# Designing a minibinder for a Burkholderia LysR-family protein

The target is a bacterial regulatory helix-turn-helix protein of the LysR family, from Burkholderia.

Target sequence: MDKLTNMQVFSLVVETRSFTRTAELLDCSTAVISRAVSNLENHLKTRLLQRTTRKMSVTEAGERFYRACKQILECLDQAETEAGSAHTHARGRLRVQCCRELGVNFITNSLIDYHALHPDVAVDLRIGNSTTDLIQEDLDVSIVVATTLPDSANIVRPVGTCAMTLVASPAFLRRHPLTRPEGLGAHALVPIRFDTMPPNVGKADHVEISGNPRFVSDDVDALKTALLSGLGVGALPRHLVRADIASGSLVEILPEHRLSDLQIHLLYPSRRYLDAKVRTFNEFIRARLDEL

Starting minibinder sequence: GLEFTLKFPIDNISKEKLIEAFFSVSNAKFEEFGVKKDYELQMKTEDGELIIKIEFDEDKNPDVTEEKLKKALEEIKKEVEDILKKQ

The two are predicted to dock like this:
Amino acid sequence: MDKLTNMQVFSLVVETRSFTRTAELLDCSTAVISRAVSNLENHLKTRLLQRTTRKMSVTEAGERFYRACKQILECLDQAETEAGSAHTHARGRLRVQCCRELGVNFITNSLIDYHALHPDVAVDLRIGNSTTDLIQEDLDVSIVVATTLPDSANIVRPVGTCAMTLVASPAFLRRHPLTRPEGLGAHALVPIRFDTMPPNVGKADHVEISGNPRFVSDDVDALKTALLSGLGVGALPRHLVRADIASGSLVEILPEHRLSDLQIHLLYPSRRYLDAKVRTFNEFIRARLDEL
Amino acid sequence: GLEFTLKFPIDNISKEKLIEAFFSVSNAKFEEFGVKKDYELQMKTEDGELIIKIEFDEDKNPDVTEEKLKKALEEIKKEVEDILKKQ
């Protein structure tokens, strides 16, 4: 096997932590996998994997070489994309990470629609706000809010905003009528950001109101459930609560006071040319966010 | 495309607060100058500064001149610095 094939095999062994699983993924024998790794170790005159009778682990040199392999193989993939038809036709596996703030249903439905438009693209979705190197995390694109941007070589593209709506259940409002912003802090399940406060508050253009809630979650669906149950007040993305407002199960409060929008960005690796699947997805999701 | 660089000192300010201020001001200012959302950013920290490289696609922003972009970026820099001085 050539050096590039051996590097691909080694990289997959590191990722799976298993010679057997790697052999299954590559449709070959474990002897082939073992030979590929041994060829690299002989060439480098160092051990990349530590083989005990019970477990395989990656050496410090192996971790460094793995990171280098990921970068080299990414450069090769990019060069092949530039030279071939993958530059113009979206195909392959698109690995997307999406922030929790947009909601799982929004991004899931968006990716289903994207796949329908590009049936040769398989889609992997991860929900989270990882602040890591996208190449090292094996991600093609990440959708994030501005406050979670990593200090990395990624390209940042602003793609839109997500309108926020302050809501509470009718049952909560019967117990705690809220006609002015001053009462929000005692009942806020999450920090509430206003663009402008009323004149009687005398604050700056942007004000955050928060409390010390007895229920805290980083999951917007959990927060919506808590609000529906009458536990307090909160600002949620408008698209997540639109149906609940229409049905009356949640009520928009203080509509005269504008909330700050979420600022949404795409992150993707700094590359000379984007793969067609990344380029078409970036265009697709920007249009979808504009429809919110 | 047209490329510009903005630098901000971070020696008494959280980097997160600086980045938040930058996007808040830049979103408003670019809309004021008619700049479409067809631009890209790279950010890094070096020698106590946040360095923001901004690249515009001239084909997707045909009504925006280099002079307008420079003016918008100068105003963005000033407004961000003014916000951060009020801490």

The binder has 87 residues, and all higher residue numbers below belong to the target. At the start, binder strand 2 lies along a target strand, with backbone hydrogen bonding between L41 and target V156. From helix 1, F23 rests against target L149 and H265. Salt bridges link binder K15 to target D151, E20 to R193, and D38 to R157 and R286.

All structures and binding effects described here are computed estimates that await experimental confirmation.

## Variant 1: D38R and L41F

Following D38R and L41F, the complex shows greatly impaired predicted binding. The binder cannot be placed reliably, so its new contacts are unknown. D38R puts a positive charge where a loop aspartate paired with target R157 and R286, while L41F enlarges a strand side chain that fitted against target V156. Repulsion and crowding are both plausible, but cannot be separated. Neither mutation is kept.

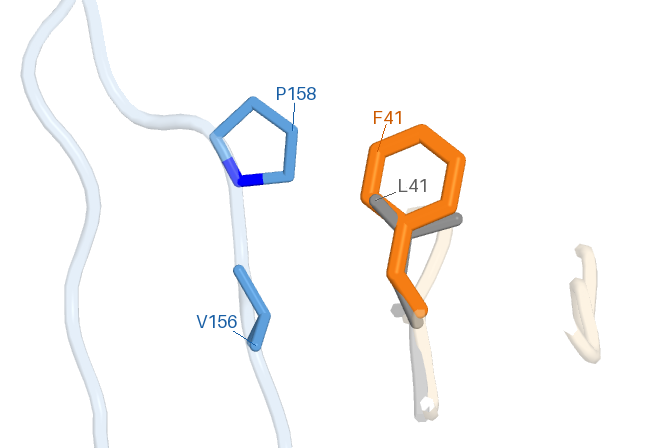
L41F near target V156 and P158, with the variant laid onto the earlier pose, the old side chain gray, the new one orange and target residues blue. Only one of the repeated predictions is pictured each time, with dashes for its possible hydrogen bonds; the discussion ignores those that don't recur across predictions.

## Variant 2: E20D

The E20D variant, set against the best design so far, is predicted to be an equivalent binder. The shorter acid in helix 1 stops packing against target T147 but preserves the salt bridge to R193, suggesting that charge matters more than reach. The starting design stays.

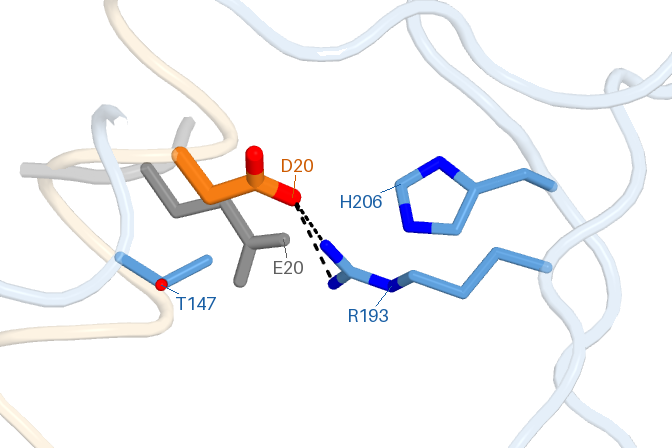
E20D beside target T147, R193 and H206.

## Variant 3: E20R and K37H

With E20R and K37H, the binder is expected to bind less avidly. Arginine replaces the salt bridge to target R193 with a meeting of positive charges. In the binder loop, H37 only grazes target R286, to which the K37 backbone was hydrogen bonded. Either change could contribute, and both are discarded.

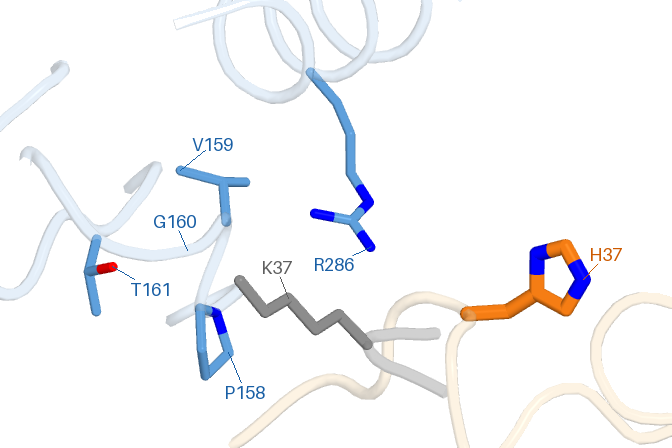
K37H near target P158, V159, G160, T161 and R286.

## Variant 4: M43I

Following M43I, computed binding is essentially unchanged. This strand 2 methionine makes only glancing contact with target L149, D151 and S152. Isoleucine does likewise and also brushes V156, apparently burying too little surface to matter. M43 is retained.

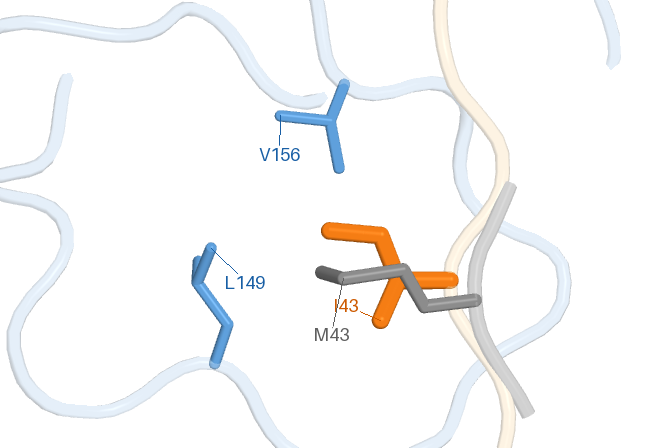
M43I beside target L149 and V156.

## Variant 5: E20K

The E20K variant is a weaker predicted binder than the best design so far. Lysine gives up the packing against target T147 and faces R193 with a like charge. The backbone hydrogen bond from binder K37 to target R286 also disappears, but E20D loses that without penalty, so charge reversal is the likelier cause. E20 stays.

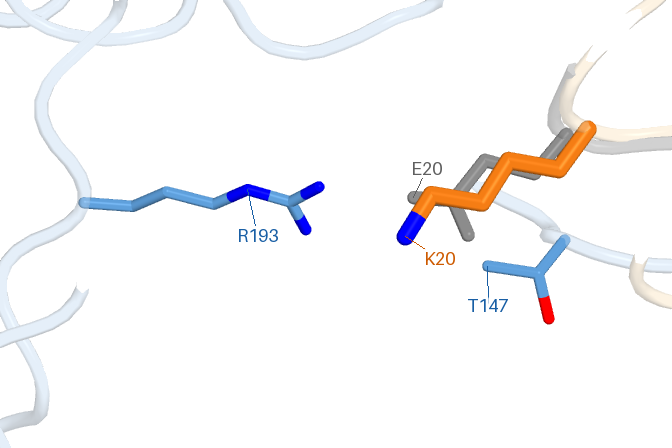
E20K beside target T147 and R193.

## Variant 6: Q42N and K60G

With Q42N and K60G, the binder is predicted to hold the target less tightly. Beforehand, Q42 in strand 2 lies against target I155, and loop residue K60 sits near the similarly charged target R157. No dependable binding geometry emerges afterward. The shorter amide may lose packing, or glycine may loosen the loop, but the cause is unresolved. Both mutations are dropped.

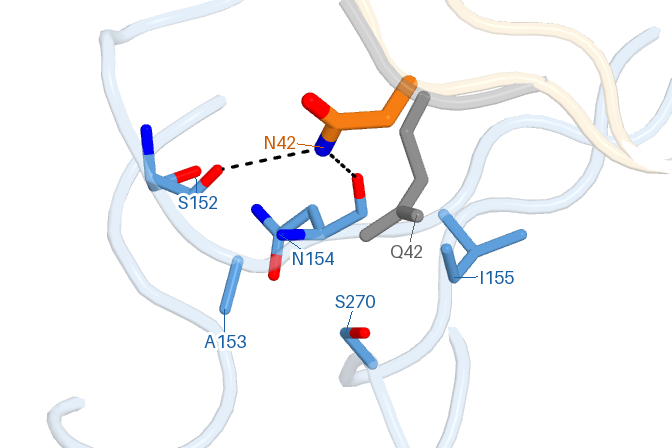
Q42N among target S152, A153, N154, I155 and S270.

## Variant 7: L41S

Following L41S, the modelled complex shows impaired binding. Serine preserves the backbone pairing with target V156 and adds a hydrogen bond to that residue's backbone, but leucine's nonpolar packing is gone. Binder F23 also trades contact with target L149 for V156. The extra hydrogen bond seems a poor substitute for hydrophobic burial, and L41 is retained.

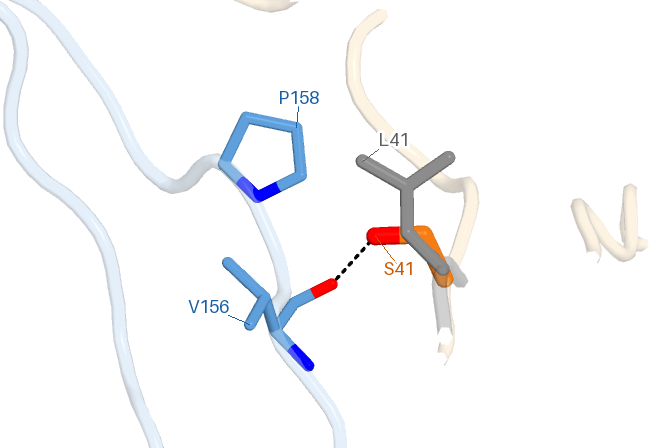
L41S beside target V156 and P158.

## Variant 8: F23N and L41A

The F23N and L41A variant, compared with the best design so far, is computed to be a much weaker binder. Its position on the target is uncertain. The mutations remove the ring that met target L149 and H265 and most of the side chain that met V156. Together they probably strip away the hydrophobic center of the interface. Neither is adopted.

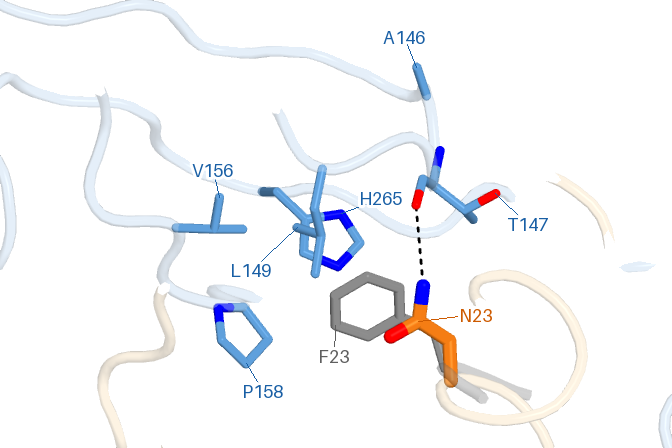
F23N near target L149, V156, P158 and H265.

## Variant 9: F23W

With F23W, the binder is expected to bind more avidly. Tryptophan keeps the contacts with target L149 and H265 and extends to T148 and V156. Its indole NH can also donate a hydrogen bond, which a phenyl ring cannot, and the L149 backbone provides a partner. These gains appear to outweigh a lost hydrogen bond between binder N27 and target Q263. F23W is carried forward.

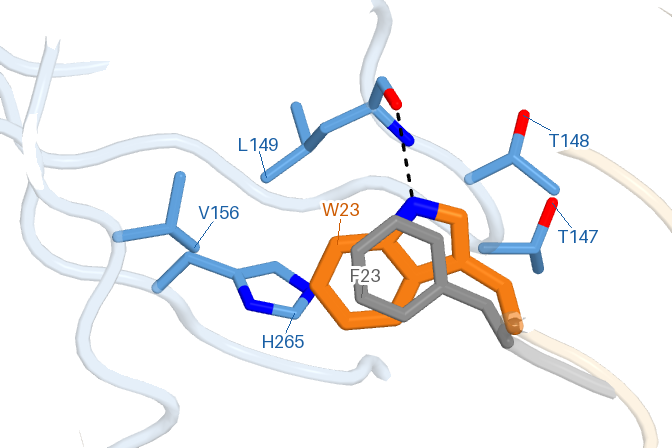
F23W among target T147, T148, L149, V156 and H265, with the old binder laid onto the new pose.

## Variant 10: E31S and K37I

Following E31S and K37I, the complex shows improved predicted binding. Position 31 in helix 1 has no persistent target contact before or after. K37 lay against target P158 and V159, whereas I37 merely skims R286.

The new contacts arise elsewhere: binder K36 forms a salt bridge with target D290, D38 packs against R286, and W23 reaches P158. The loop may settle more favorably, but neither mutation can be credited alone. Both join F23W in the best design so far.

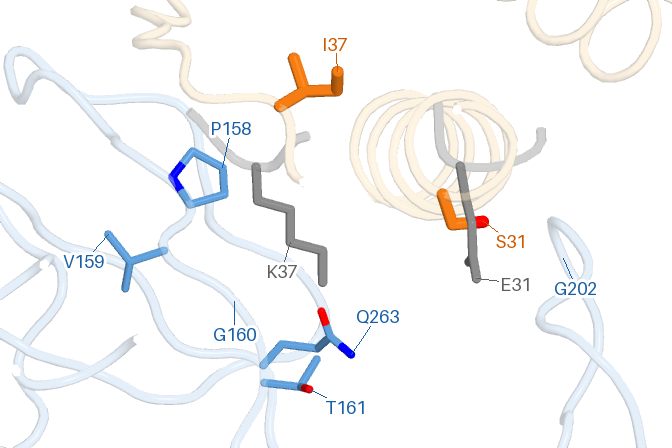
K37I and E31S with target P158, V159, G160, T161, G202 and Q263.

## Variant 11: I19Q

The I19Q variant is predicted to bind about as well as the best design so far. In helix 1, isoleucine touches target P150, while glutamine lies against T148 and L149 and hydrogen bonds to the L149 backbone. Binder E20 and W23 lose their own contacts with T148, so the interface seems mainly to be rearranged. I19 stays.

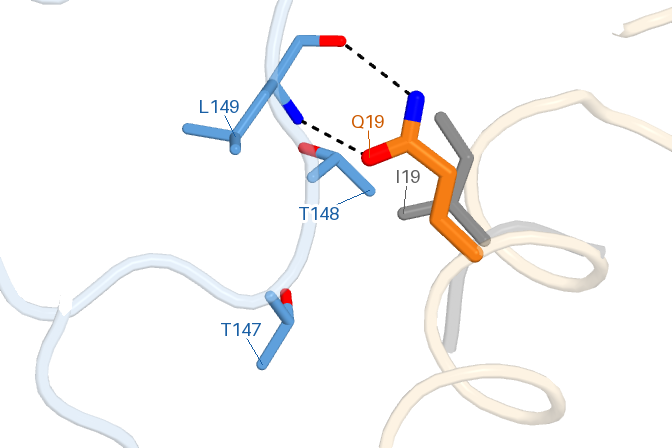
I19Q beside target T147, T148 and L149, with the old binder laid onto the new pose.

## Variant 12: K15R and I19Q

With K15R and I19Q, predictions suggest the binder may well bind just as before. Arginine in helix 1 keeps the salt bridge to target D151 and moves its packing to T148 and P150. Both new side chains hydrogen bond to the target L149 backbone, while W23 loses its bond there, perhaps offsetting the gain. Neither mutation is kept.

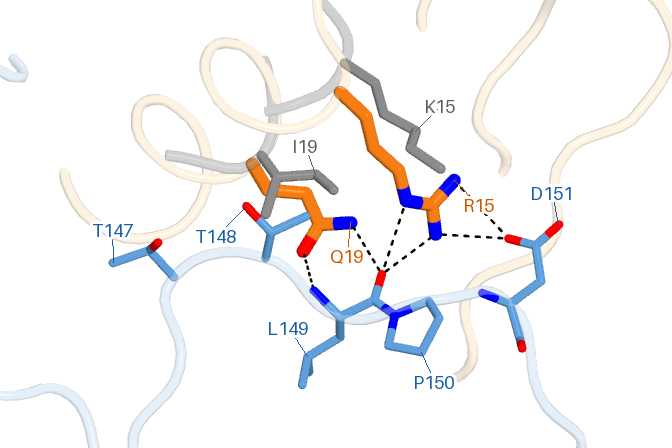
K15R and I19Q along target T147 through D151, with the old binder laid onto the new pose.

## Variant 13: E20L

Following E20L, computed binding is impaired. In the best design so far, E20 rests on target T148 and no longer shows the R193 salt bridge. Leucine contacts T147 instead, and W23 loses its T148 packing and its hydrogen bond to L149. Variant 12 tolerates those losses, though with replacement hydrogen bonds that leucine cannot offer. Removing the negative charge may also matter. E20 is retained.

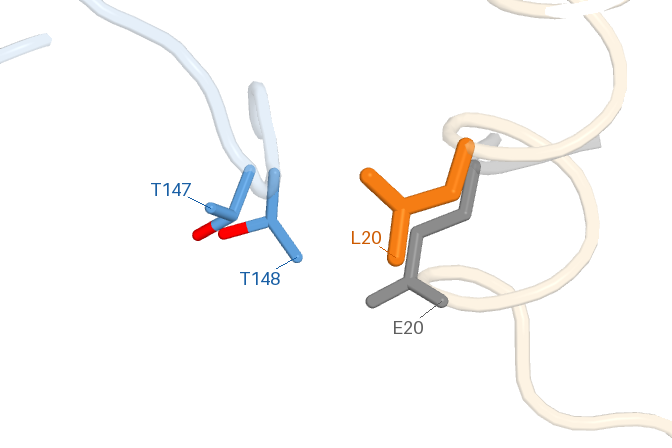
E20L beside target T147 and T148, with the old binder laid onto the new pose.

## Variant 14: I19Q and S24A

The I19Q and S24A variant, set against the best design so far, is a far weaker predicted binder. Q19 leaves target P150 and hydrogen bonds to the T147 and L149 backbones, but the binder shifts and K15 loses its salt bridge to D151. In helix 1, alanine loses serine's faint contact with target V201.

Since I19Q alone is neutral, S24A is implicated, by itself or in combination, although so slight a contact does not explain why. Both mutations are discarded.

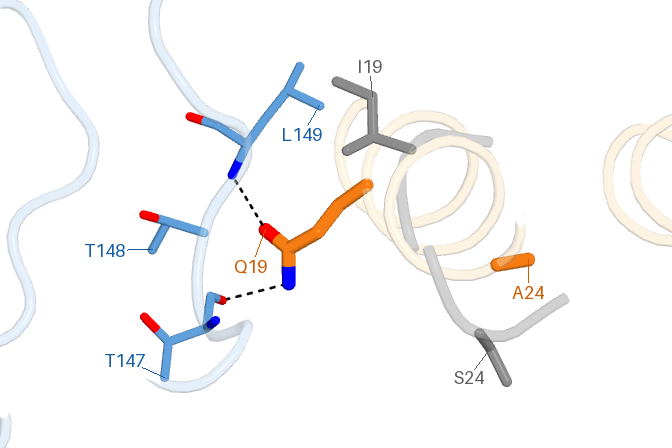
I19Q and S24A with target T147, T148 and L149, the old binder laid onto the new pose.

## Variant 15: I83E

With I83E, the binder is expected to bind much as before. I83 in helix 2 leans on target V201, whereas glutamate finds no lasting partner. That hydrophobic contact apparently contributes little. I83 stays.

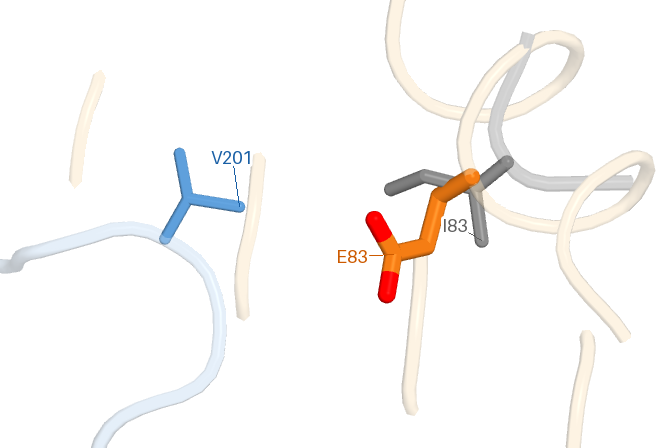
I83E near target V201.

## Variant 16: I83M

Following I83M, the complex shows essentially unchanged predicted binding. Methionine, although nonpolar, also loses the contact with target V201, again suggesting that it is dispensable. The mutation is not adopted.

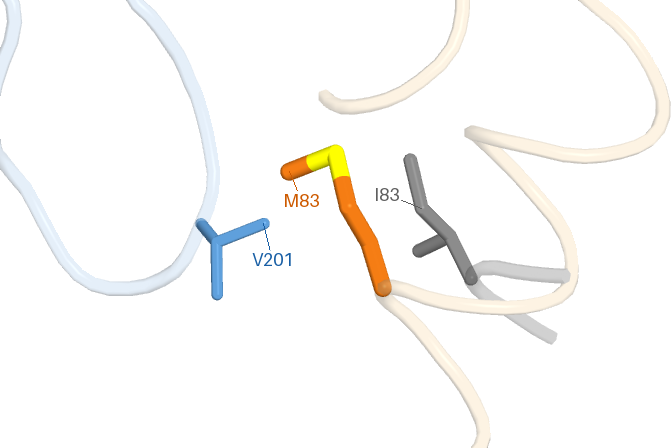
I83M near target V201.

## What the target wants from a binder

The best design overall carries F23W, E31S and K37I. It is predicted to bind far better than the starting design, and its interface is modelled with confidence.

Final sequence: GLEFTLKFPIDNISKEKLIEAFWSVSNAKFSEFGVKIDYELQMKTEDGELIIKIEFDEDKNPDVTEEKLKKALEEIKKEVEDILKKQ

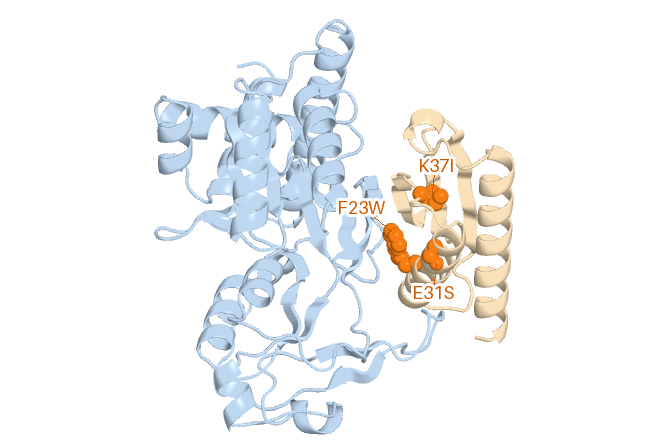
The whole final complex, with the target pale blue, the binder pale orange and the side chains from F23W, E31S and K37I as orange spheres.

The predictions favor a hydrophobic center built on binder positions 23 and 41. Tryptophan at 23 covers target T148, L149, V156, P158 and H265 while hydrogen bonding to the L149 backbone. Leucine at 41 combines strand pairing with packing against V156.

Around this center, the favored design matches charges: binder K15 meets target D151, K36 meets D290, and D38 meets R157 and R286. Position 20 does best with an acid, and S31 and I37 are favored as a pair. Positions 19, 43 and 83 tolerate the single mutations tried.

The predictions argue against a basic residue or leucine at 20, and against serine at 41. They also disfavor the pairs D38R with L41F, F23N with L41A, Q42N with K60G, and I19Q with S24A. Added hydrogen bonds appear to offer little when they displace existing packing or salt bridges.